# Antibody Fv variants against AriR

The target was AriR, a two-component-system connector protein from Enterobacteriaceae.

Target sequence: MQTQPIIASLSDKTLENFFSRSGEAMAEEAKLLGDVAQEMLAVGMPLTNKNLIICLIKSLDCAEGVVQADIIRKTLEIVVSHTSDDF

Starting Fv, with heavy (HC) and light (LC) chains each numbered sequentially: VH: EVQLVESGGGLVQPGGSLRLSCAASGFTSKSYAMHWVRQAPGKGLEWVAAIASLFGGTYYADSVKGRFTISADTSKNTAYLQMNSLRAEDTAVYYCSRAEVNYGFSVWGQGTLVTVSS VL: DIQMTQSPSSLSASVGDRVTITCRASQDVDISVAWYQQKPGKAPKLLIYSADNLQSGVPSRFSGSRSGTDFTLTISSLQPEDFATYYCQQTSELPLTFGQGTKVEIK

The predicted pose of the binder on its target:
């Protein structure tokens, strides 16, 4: 069972734990999250759940077909559900 | 071998426009960010703009926001900087650069000079 | 915006000297600092990334370190080819910002 290496760098261990326990069931979502996180760092955005959500929403505008869009939506739901809303 | 080559610089009047190009070759990563950094004569480095290829995000320094537009044509491996409403303070050598996985700018073009003068 | 305050603005040193250039971030940037060398008429060249990692092909006399928001570039034994201007850069958040530069002159 493999977690994308960049996901392990997130300060929020809840996401890392989720993908570790999910195994192959969420492999495409874990890969997508890793790719988005890597590009965020290349742009100069802090690696935070808030920024991941912003970038995943932008990725929907660039999605190539229904399958890719579905993977992006599922990934977004996972990140949102694991993001603190303490205000 | 990875390379970045800028072009499109030149002399322009204040209020004018130029479009810079940054042609990329030899890159193998699909997830990357292309940046523009400028250096006024005798001055330091100033970050200008970035574009992210995967999610299509564009980002600008406050000094150019609303006047400059960064874009990319992935079929040509080329990024562009459309510069409108140019001012004397935009005079600089413009470099394109790619952020590597190590979070530094490891690849730079040779730069292209933009001179804005009345 | 994160300000990178670099010092000194210039220095003169002899071949063989140990040279230290510092950069202070106005807020926490973790380890997200890079160092560049620029010679006249040339593009900047990456020396150090992530505060203390030496870029491939850069001589081992160059090193980086961090203490909180203070970052240091060290040249352990200055060589004639090290005459250049050096810049720090934070890569933690947009807008990306550079220090003002340090011109190193060889006596």
């Amino acid at each position: 069972m493999q977690t994308q290496p960049i996901i392990a760098s997130l300060s929020d261990k809840t996401l890392e734990n989720f993908f570790s326990r999910s195994g192959e069931a969420m492999a495409e979502e874990a890969k997508l999250l890793g790719d988005v996180a890597q590009e965020m760092l290349a742009v100069g955005m802090p690696l935070t759940n808030k920024n991941l959500i912003i970038c995943l929403i932008k990725s929907l505008d660039c999605a190539e077909g229904v399958v890719q869009a579905d993977i992006i939506r599922k990934t977004l739901e996972i990140v949102v559900s694991h993001t603190s809303d303490d205000f | 071998e990875v390379q970045l080559v800028e072009s499109g610089g030149g002399l322009v009047q204040p209020g004018g426009s130029l479009r810079l190009s940054c042609a990329a070759s030899g890159f193998t990563s699909k997830s990357y960010a292309m940046h523009w950094v400028r250096q006024a004569p005798g001055k330091g480095l100033e970050w200008v703009a970035a574009i992210a290829s995967l999610f299509g995000g564009t980002y600008y320094a406050d000094s150019v926001k609303g006047r400059f537009t960064i874009s990319a044509d992935t079929s040509k491996n080329t990024a562009y900087l459309q510069m409108n409403s140019l001012r004397a303070e935009d005079t600089a050598v413009y470099y394109c650069s790619r952020a590597e996985v190590n979070y530094g700018f490891s690849v730079w073009g040779q730069g292209t000079l933009v001179t804005v003068s009345s | 915006d994160i300000q990178m305050t670099q010092s000194p603005s210039s220095l003169s040193a002899s071949v063989g000297d140990r040279v230290t250039i510092t950069c202070r971030a106005s807020q926490d940037v973790d380890i997200s600092v890079a160092w560049y060398q620029q010679k006249p008429g040339k593009a900047p060249k990456l020396l150090i990334y992530s505060a203390d990692n030496l870029q491939s092909g850069v001589p081992s006399r160059f090193s980086g370190s961090r203490s909180g928001t203070d970052f240091t570039l060290t040249i352990s034994s200055l060589q004639p080819e090290d005459f250049a201007t050096y810049y720090c850069q934070q890569t933690s958040e947009l807008p990306l910002t550079f220090g003002q530069g340090t011109k190193v002159e060889i006596k």

All structures and binding effects described here were predicted by computation, and none was measured.

## Glycine in place of HC Ser53

HC Ser53, in CDR-H2, hydrogen-bonded to target Glu39 through both backbone and side chain. With glycine, predicted affinity decreased, and the starting design remained the reference. The variant could not be placed reliably, but a more flexible loop may have held Glu39 less well.

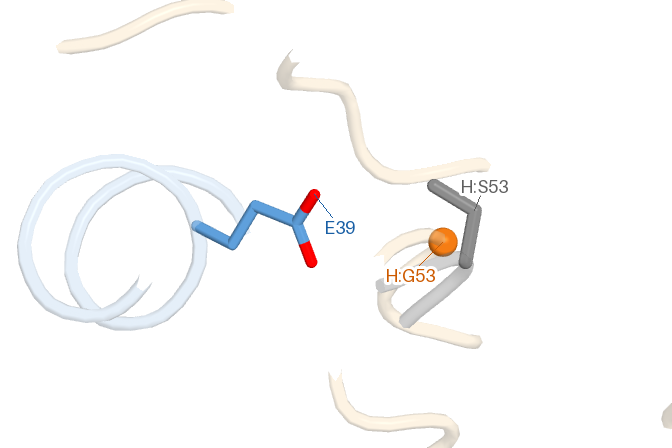
Glycine (orange) in place of HC Ser53 (gray), with target Glu39 (blue). Throughout, dashed lines are the polar contacts of just the one model drawn; some don't hold up in repeat predictions, and the text doesn't count them.

## Proline in place of HC Ser31

In CDR-H1, HC Ser31 only grazed target Asp35 and Glu39. Proline left computed binding about level and was not kept. Its ring rested against both residues, apparently adding little.

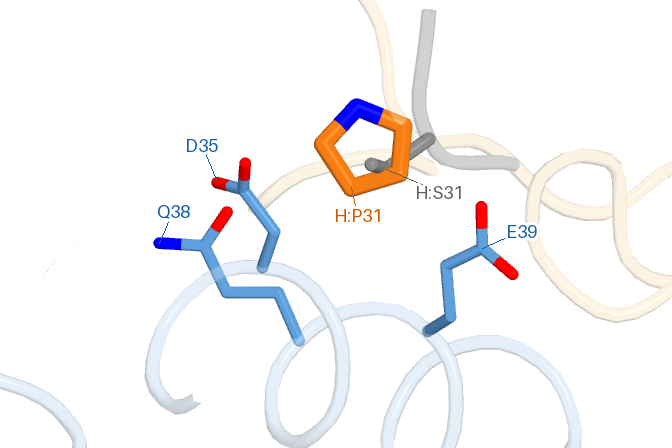
Proline in place of HC Ser31, with target Asp35, Gln38 and Glu39.

## Tyrosine in place of HC Ala52

HC Ala52, in CDR-H2, lay against target Glu39. Predicted affinity decreased sharply with tyrosine. No dependable pose emerged, though the ring was probably too large for this site.

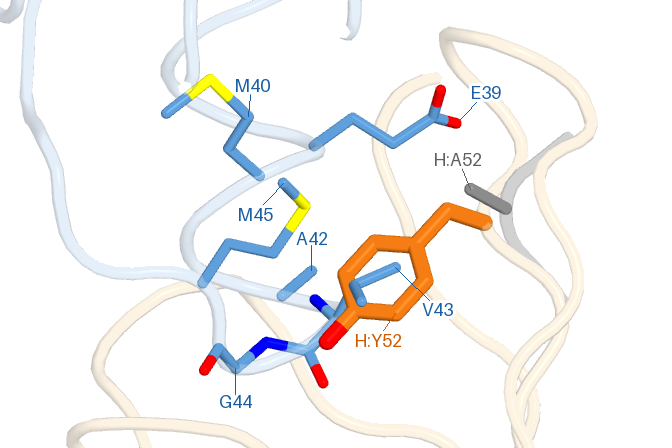
Tyrosine in place of HC Ala52, laid onto the reference pose, with target Glu39, Met40 and Ala42 through Met45.

## Aspartate in place of LC Glu93

LC Glu93, in CDR-L3, shared a backbone hydrogen bond with target Gly44. Computed binding went up with aspartate, and this variant became the reference. LC Asp93 lay against target Pro46 instead, while the backbones of HC Ser31 and HC Glu100 gained hydrogen bonds to target Gln38. With the charge unchanged, the shorter side chain may have let the Fv settle differently.

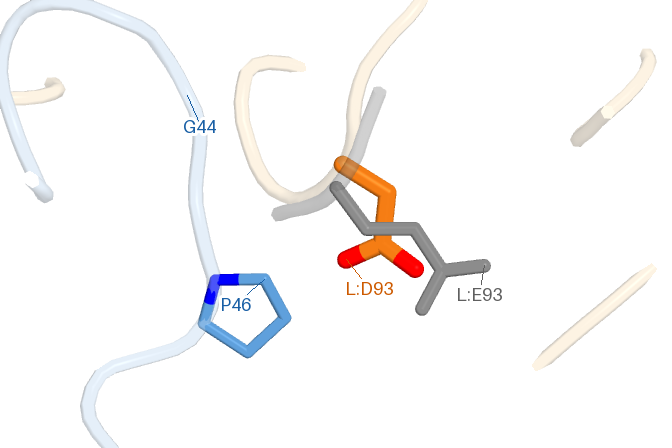
Aspartate in place of LC Glu93, with target Gly44 and Pro46.

## Serine in place of HC Glu100

The backbone of HC Glu100, in CDR-H3, hydrogen-bonded to target Gln38. Serine decreased predicted affinity and was dropped. It made no lasting contact, and HC Ser31, HC Asn102 and LC Leu94 lost contacts with target Gln38, Leu41 and Val43, respectively, suggesting a wider disturbance.

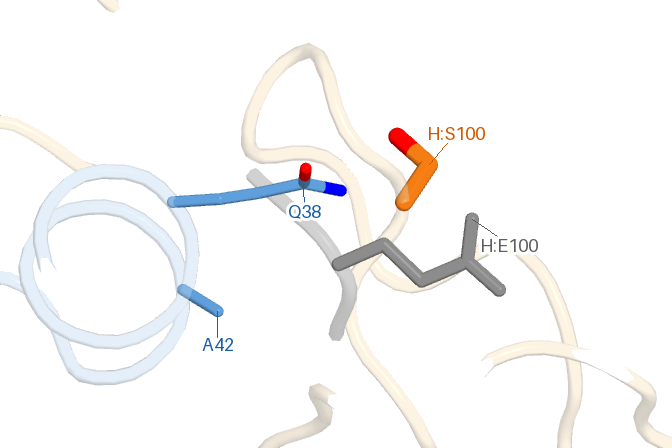
Serine in place of HC Glu100, with target Gln38 and Ala42.

## Serine in place of HC Asn102

HC Asn102, also in CDR-H3, rested on target Leu41. Computed binding went down with serine, so asparagine stayed. Serine still touched Leu41, leaving the loss unexplained by the contacts.

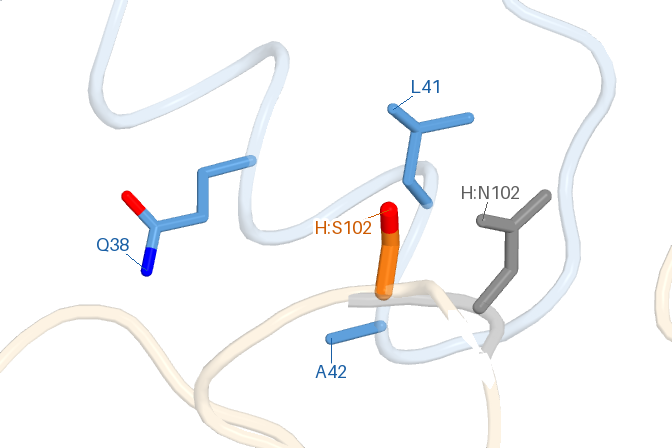
Serine in place of HC Asn102, with target Gln38, Leu41 and Ala42.

## Tyrosine in place of HC Gly57

HC Gly57, in CDR-H2, scarcely reached target Lys58. When it became tyrosine, predicted affinity decreased. The tyrosine met target Val36, Cys55, Lys58 and Ser59, hydrogen-bonding to Ser59 and the Cys55 backbone. However, HC Phe55 shifted from Cys55 toward target Leu32, Asp35 and Val36, and HC Leu54 lost Val36. Displacing these neighbors may have cost more than the new contacts supplied.

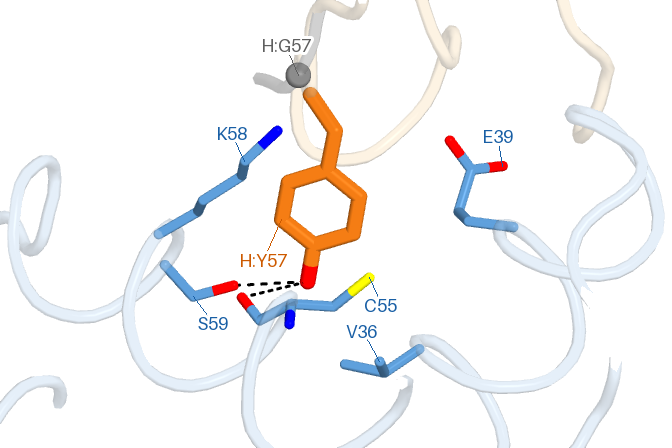
Tyrosine in place of HC Gly57, with target Val36, Cys55, Lys58 and Ser59.

## Tyrosine in place of HC Ala52, with LC Asp93 present

Tyrosine again replaced the alanine beside target Glu39, now in the reference carrying LC Asp93. Computed binding went down steeply. The pose was again uncertain, and crowding remained the likely cause.

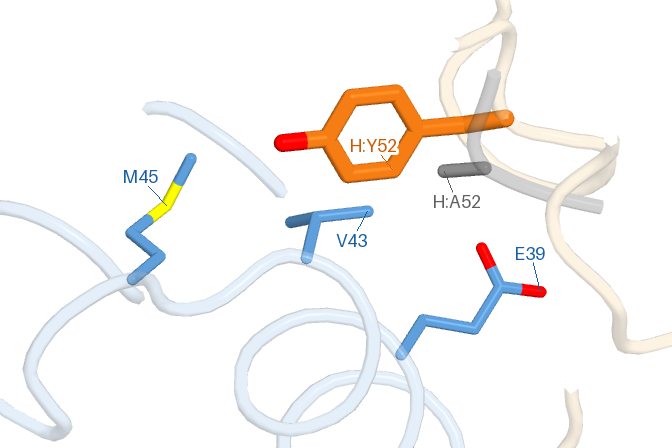
Tyrosine in place of HC Ala52, with target Glu39, Val43 and Met45.

## Tyrosine in place of HC Phe55 and isoleucine in place of HC Asn102

HC Phe55, in CDR-H2, touched target Glu39, Cys55, Lys58 and Ser59, with a backbone hydrogen bond to Glu39. HC Asn102 touched target Leu41. Together the changes left predicted affinity essentially unchanged, and neither was kept.

The tyrosine retained the backbone bond but lay against target Leu32, Asp35, Val36 and Ser59. The isoleucine formed a backbone hydrogen bond with Leu41 and touched target Ala42 and Gly44. Losses elsewhere, including the contact of HC Ala99 with Ala42, may have offset these gains.

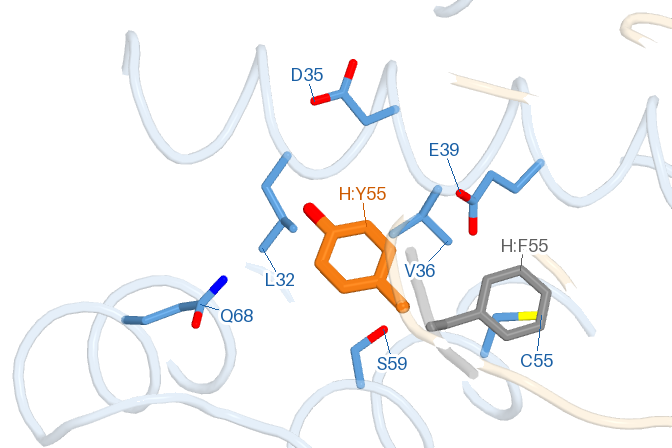
Tyrosine in place of HC Phe55, with target Leu32, Asp35, Val36, Glu39 and Ser59.

## Arginine in place of HC Gly57

Arginine replaced the glycine that just brushed target Lys58. Computed binding went down, and glycine stayed. The arginine formed a salt bridge with target Glu39, hydrogen-bonded to target Ser59 and touched Cys55 and Lys58, but HC Phe55 lost its hold on Glu39. Like tyrosine here, it seemed to compete for surface that its neighbor already used.

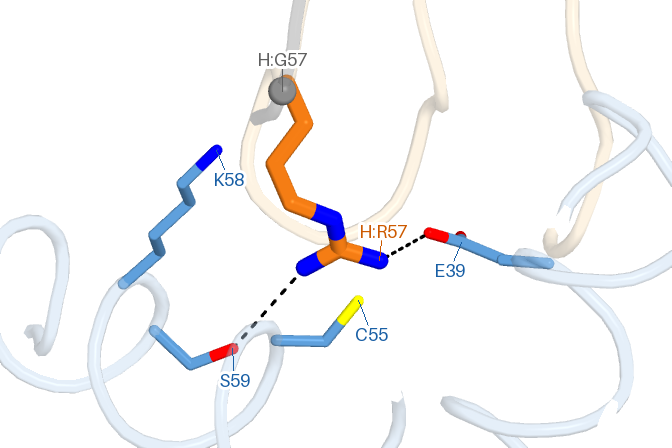
Arginine in place of HC Gly57, with target Glu39, Cys55, Lys58 and Ser59.

## Aspartate in place of HC Ser53

This change put an acid where serine hydrogen-bonded to target Glu39. Predicted affinity decreased. The aspartate had no stable target contact, and the HC backbone bonds to target Gln38 disappeared. Repulsion from Glu39 was a plausible cause.

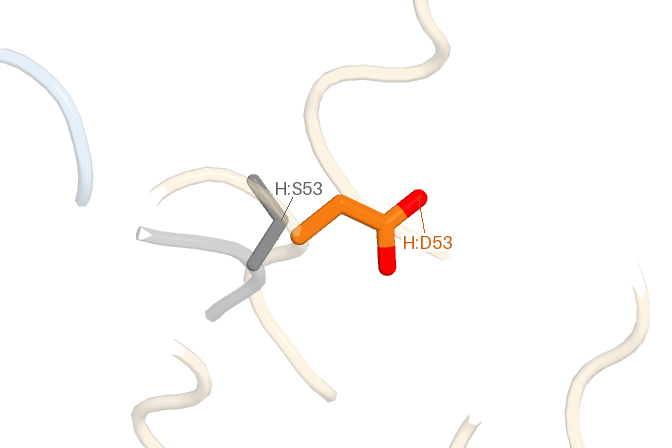
Aspartate in place of HC Ser53, with the reference laid onto the new pose and no target residue near enough to draw.

## Proline in place of HC Ala33

HC Ala33, in CDR-H1, sat against target Ala42 and Val43. Computed binding held roughly steady with proline, which was not adopted. The ring kept those contacts and reached target Glu39, but the HC Ser53 side chain and HC Phe55 backbone lost their hydrogen bonds to that residue, perhaps an even trade.

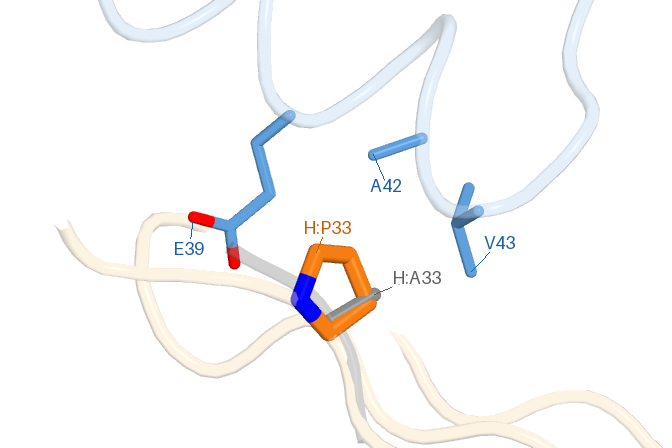
Proline in place of HC Ala33, with target Glu39, Ala42 and Val43.

## Tyrosine in place of HC Phe55 and aspartate in place of HC Glu100

HC Phe55 contacted target Glu39, Cys55, Lys58 and Ser59, while the HC Glu100 backbone bonded to target Gln38. Predicted affinity hardly moved, and the reference stood. The tyrosine kept those contacts and added target Met40, whereas the aspartate found no steady partner. The changes could have been neutral individually or have cancelled out.

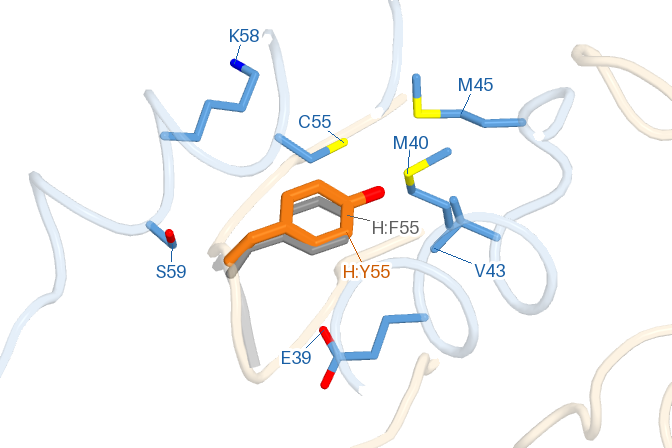
Tyrosine in place of HC Phe55, with target Glu39, Met40, Cys55, Lys58 and Ser59.

## Arginine in place of HC Ser53

A long, positive side chain replaced the serine bonded to target Glu39. Computed binding went down. Despite its complementary charge, arginine only skimmed Glu39. Taken with glycine and aspartate, this suggested that the site favored serine's compact, polar shape.

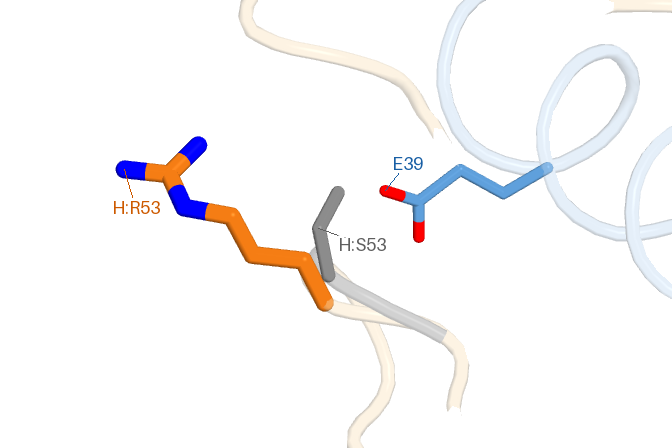
Arginine in place of HC Ser53, with target Glu39.

## Glycine in place of HC Val101

HC Val101, in CDR-H3, leaned on target Gln38. With glycine, predicted affinity increased, and the change joined LC Asp93 in the reference. The glycine formed a backbone-to-backbone hydrogen bond with target Ala42, although HC Ser31 and HC Glu100 lost their bonds to Gln38. Removing the branched side chain probably let the loop approach the target helix more closely.

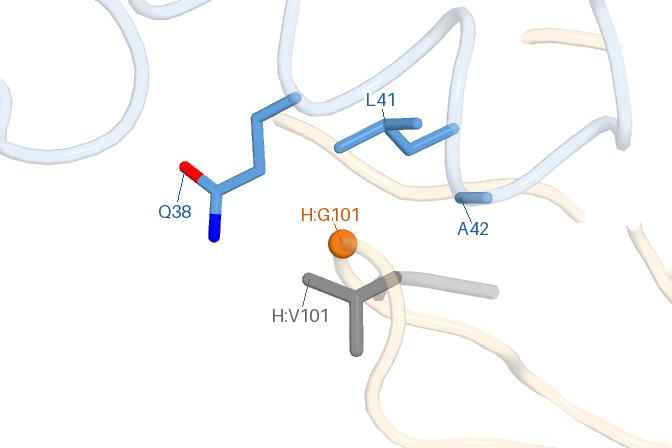
Glycine in place of HC Val101, with target Gln38, Leu41 and Ala42.

## Lysine in place of HC Ser31

HC Ser31 now hydrogen-bonded to the backbone of target Asp35. Lysine decreased predicted affinity and was set aside. It formed a salt bridge with Asp35 and touched target Gln38, while HC Asn102 lost target Leu41. The charge pair may not have repaid the loss of that contact and the serine's bond.

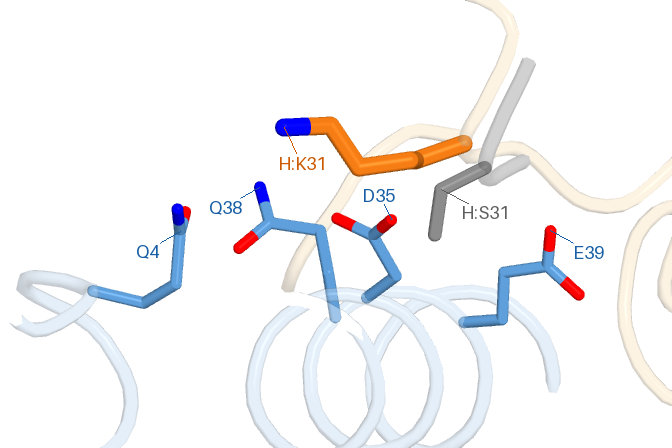
Lysine in place of HC Ser31, with target Asp35, Gln38 and Glu39.

## Serine in place of HC Glu100 and glutamine in place of LC Leu94

In this reference, HC Glu100 only grazed target Ala42. LC Leu94, in CDR-L3, touched target Val43 and shared a backbone hydrogen bond with target Gly44. Computed binding went up, and both changes entered the reference.

The serine hydrogen-bonded to target Gln38 and the glutamine to the Val43 backbone. HC Ala50 gained contact with Val43, while HC Ala33 lost Ala42 and Val43. Serine alone had decreased predicted affinity before HC Gly101 was present, so context may have mattered, but neither change could be credited separately.

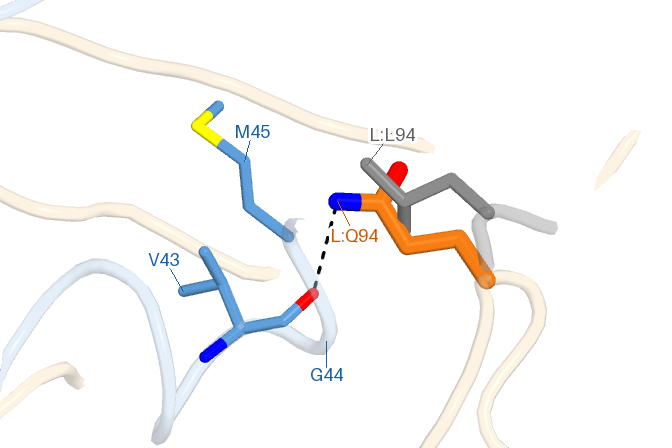
Glutamine in place of LC Leu94, with target Val43, Gly44 and Met45.

## Glycine in place of HC Leu54

HC Leu54, in CDR-H2, lay across target Asp35, Val36 and Glu39, its backbone bonded to Glu39. Predicted affinity was about the same with glycine, and leucine stayed. The backbone bond survived and HC Phe55 regained its own to Glu39, possibly compensating for the missing side chain.

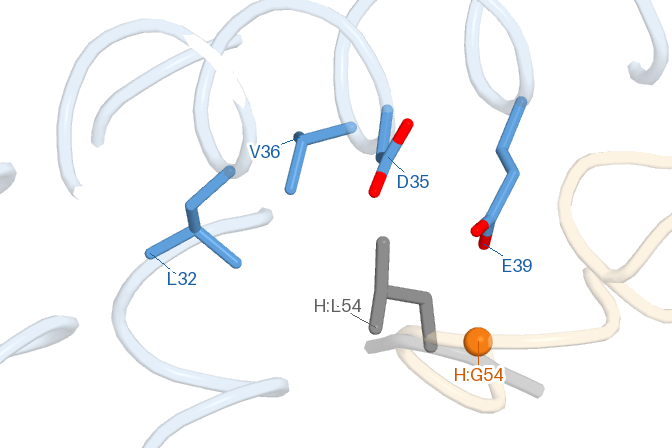
Glycine in place of HC Leu54, with target Leu32, Asp35, Val36 and Glu39.

## The resulting design and the target's preferences

The best design combined LC Asp93, LC Gln94, HC Ser100 and HC Gly101. Its predicted affinity was far above that of the starting Fv, and its interface was modelled with moderate confidence.

Final sequence: VH: EVQLVESGGGLVQPGGSLRLSCAASGFTSKSYAMHWVRQAPGKGLEWVAAIASLFGGTYYADSVKGRFTISADTSKNTAYLQMNSLRAEDTAVYYCSRASGNYGFSVWGQGTLVTVSS VL: DIQMTQSPSSLSASVGDRVTITCRASQDVDISVAWYQQKPGKAPKLLIYSADNLQSGVPSRFSGSRSGTDFTLTISSLQPEDFATYYCQQTSDQPLTFGQGTKVEIK

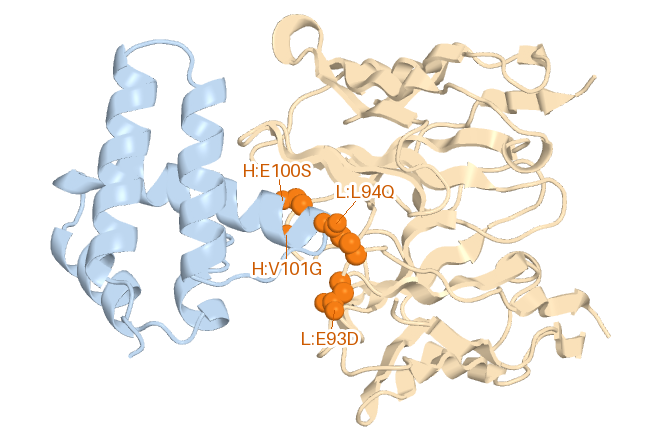
The final complex, with the target pale blue, the Fv pale orange and the changed side chains as orange spheres.

The predictions favored a binder that held target Glu39 through the backbone of HC Ser53 and HC Leu54, helped by the HC Ser31 side chain. An aromatic ring at HC position 55 covered target Val36, Met40, Cys55 and Ser59. HC His35, HC Ala50, HC Tyr59 and LC Leu96 surrounded target Val43, with the histidine also bonding to the target Ala42 backbone, although these positions were never varied.

Computed binding went up with the shorter acid at LC position 93 and with glycine at HC position 101, whose backbone finally bonded to that of target Gln38. It rose again with the polar pair of HC Ser100 and LC Gln94. The predictions disfavored bulk at HC positions 52 and 57, every replacement tried for HC Ser53, lysine at HC position 31 and serine at HC position 102. Variants that gained a salt bridge while disturbing existing contacts lost predicted affinity.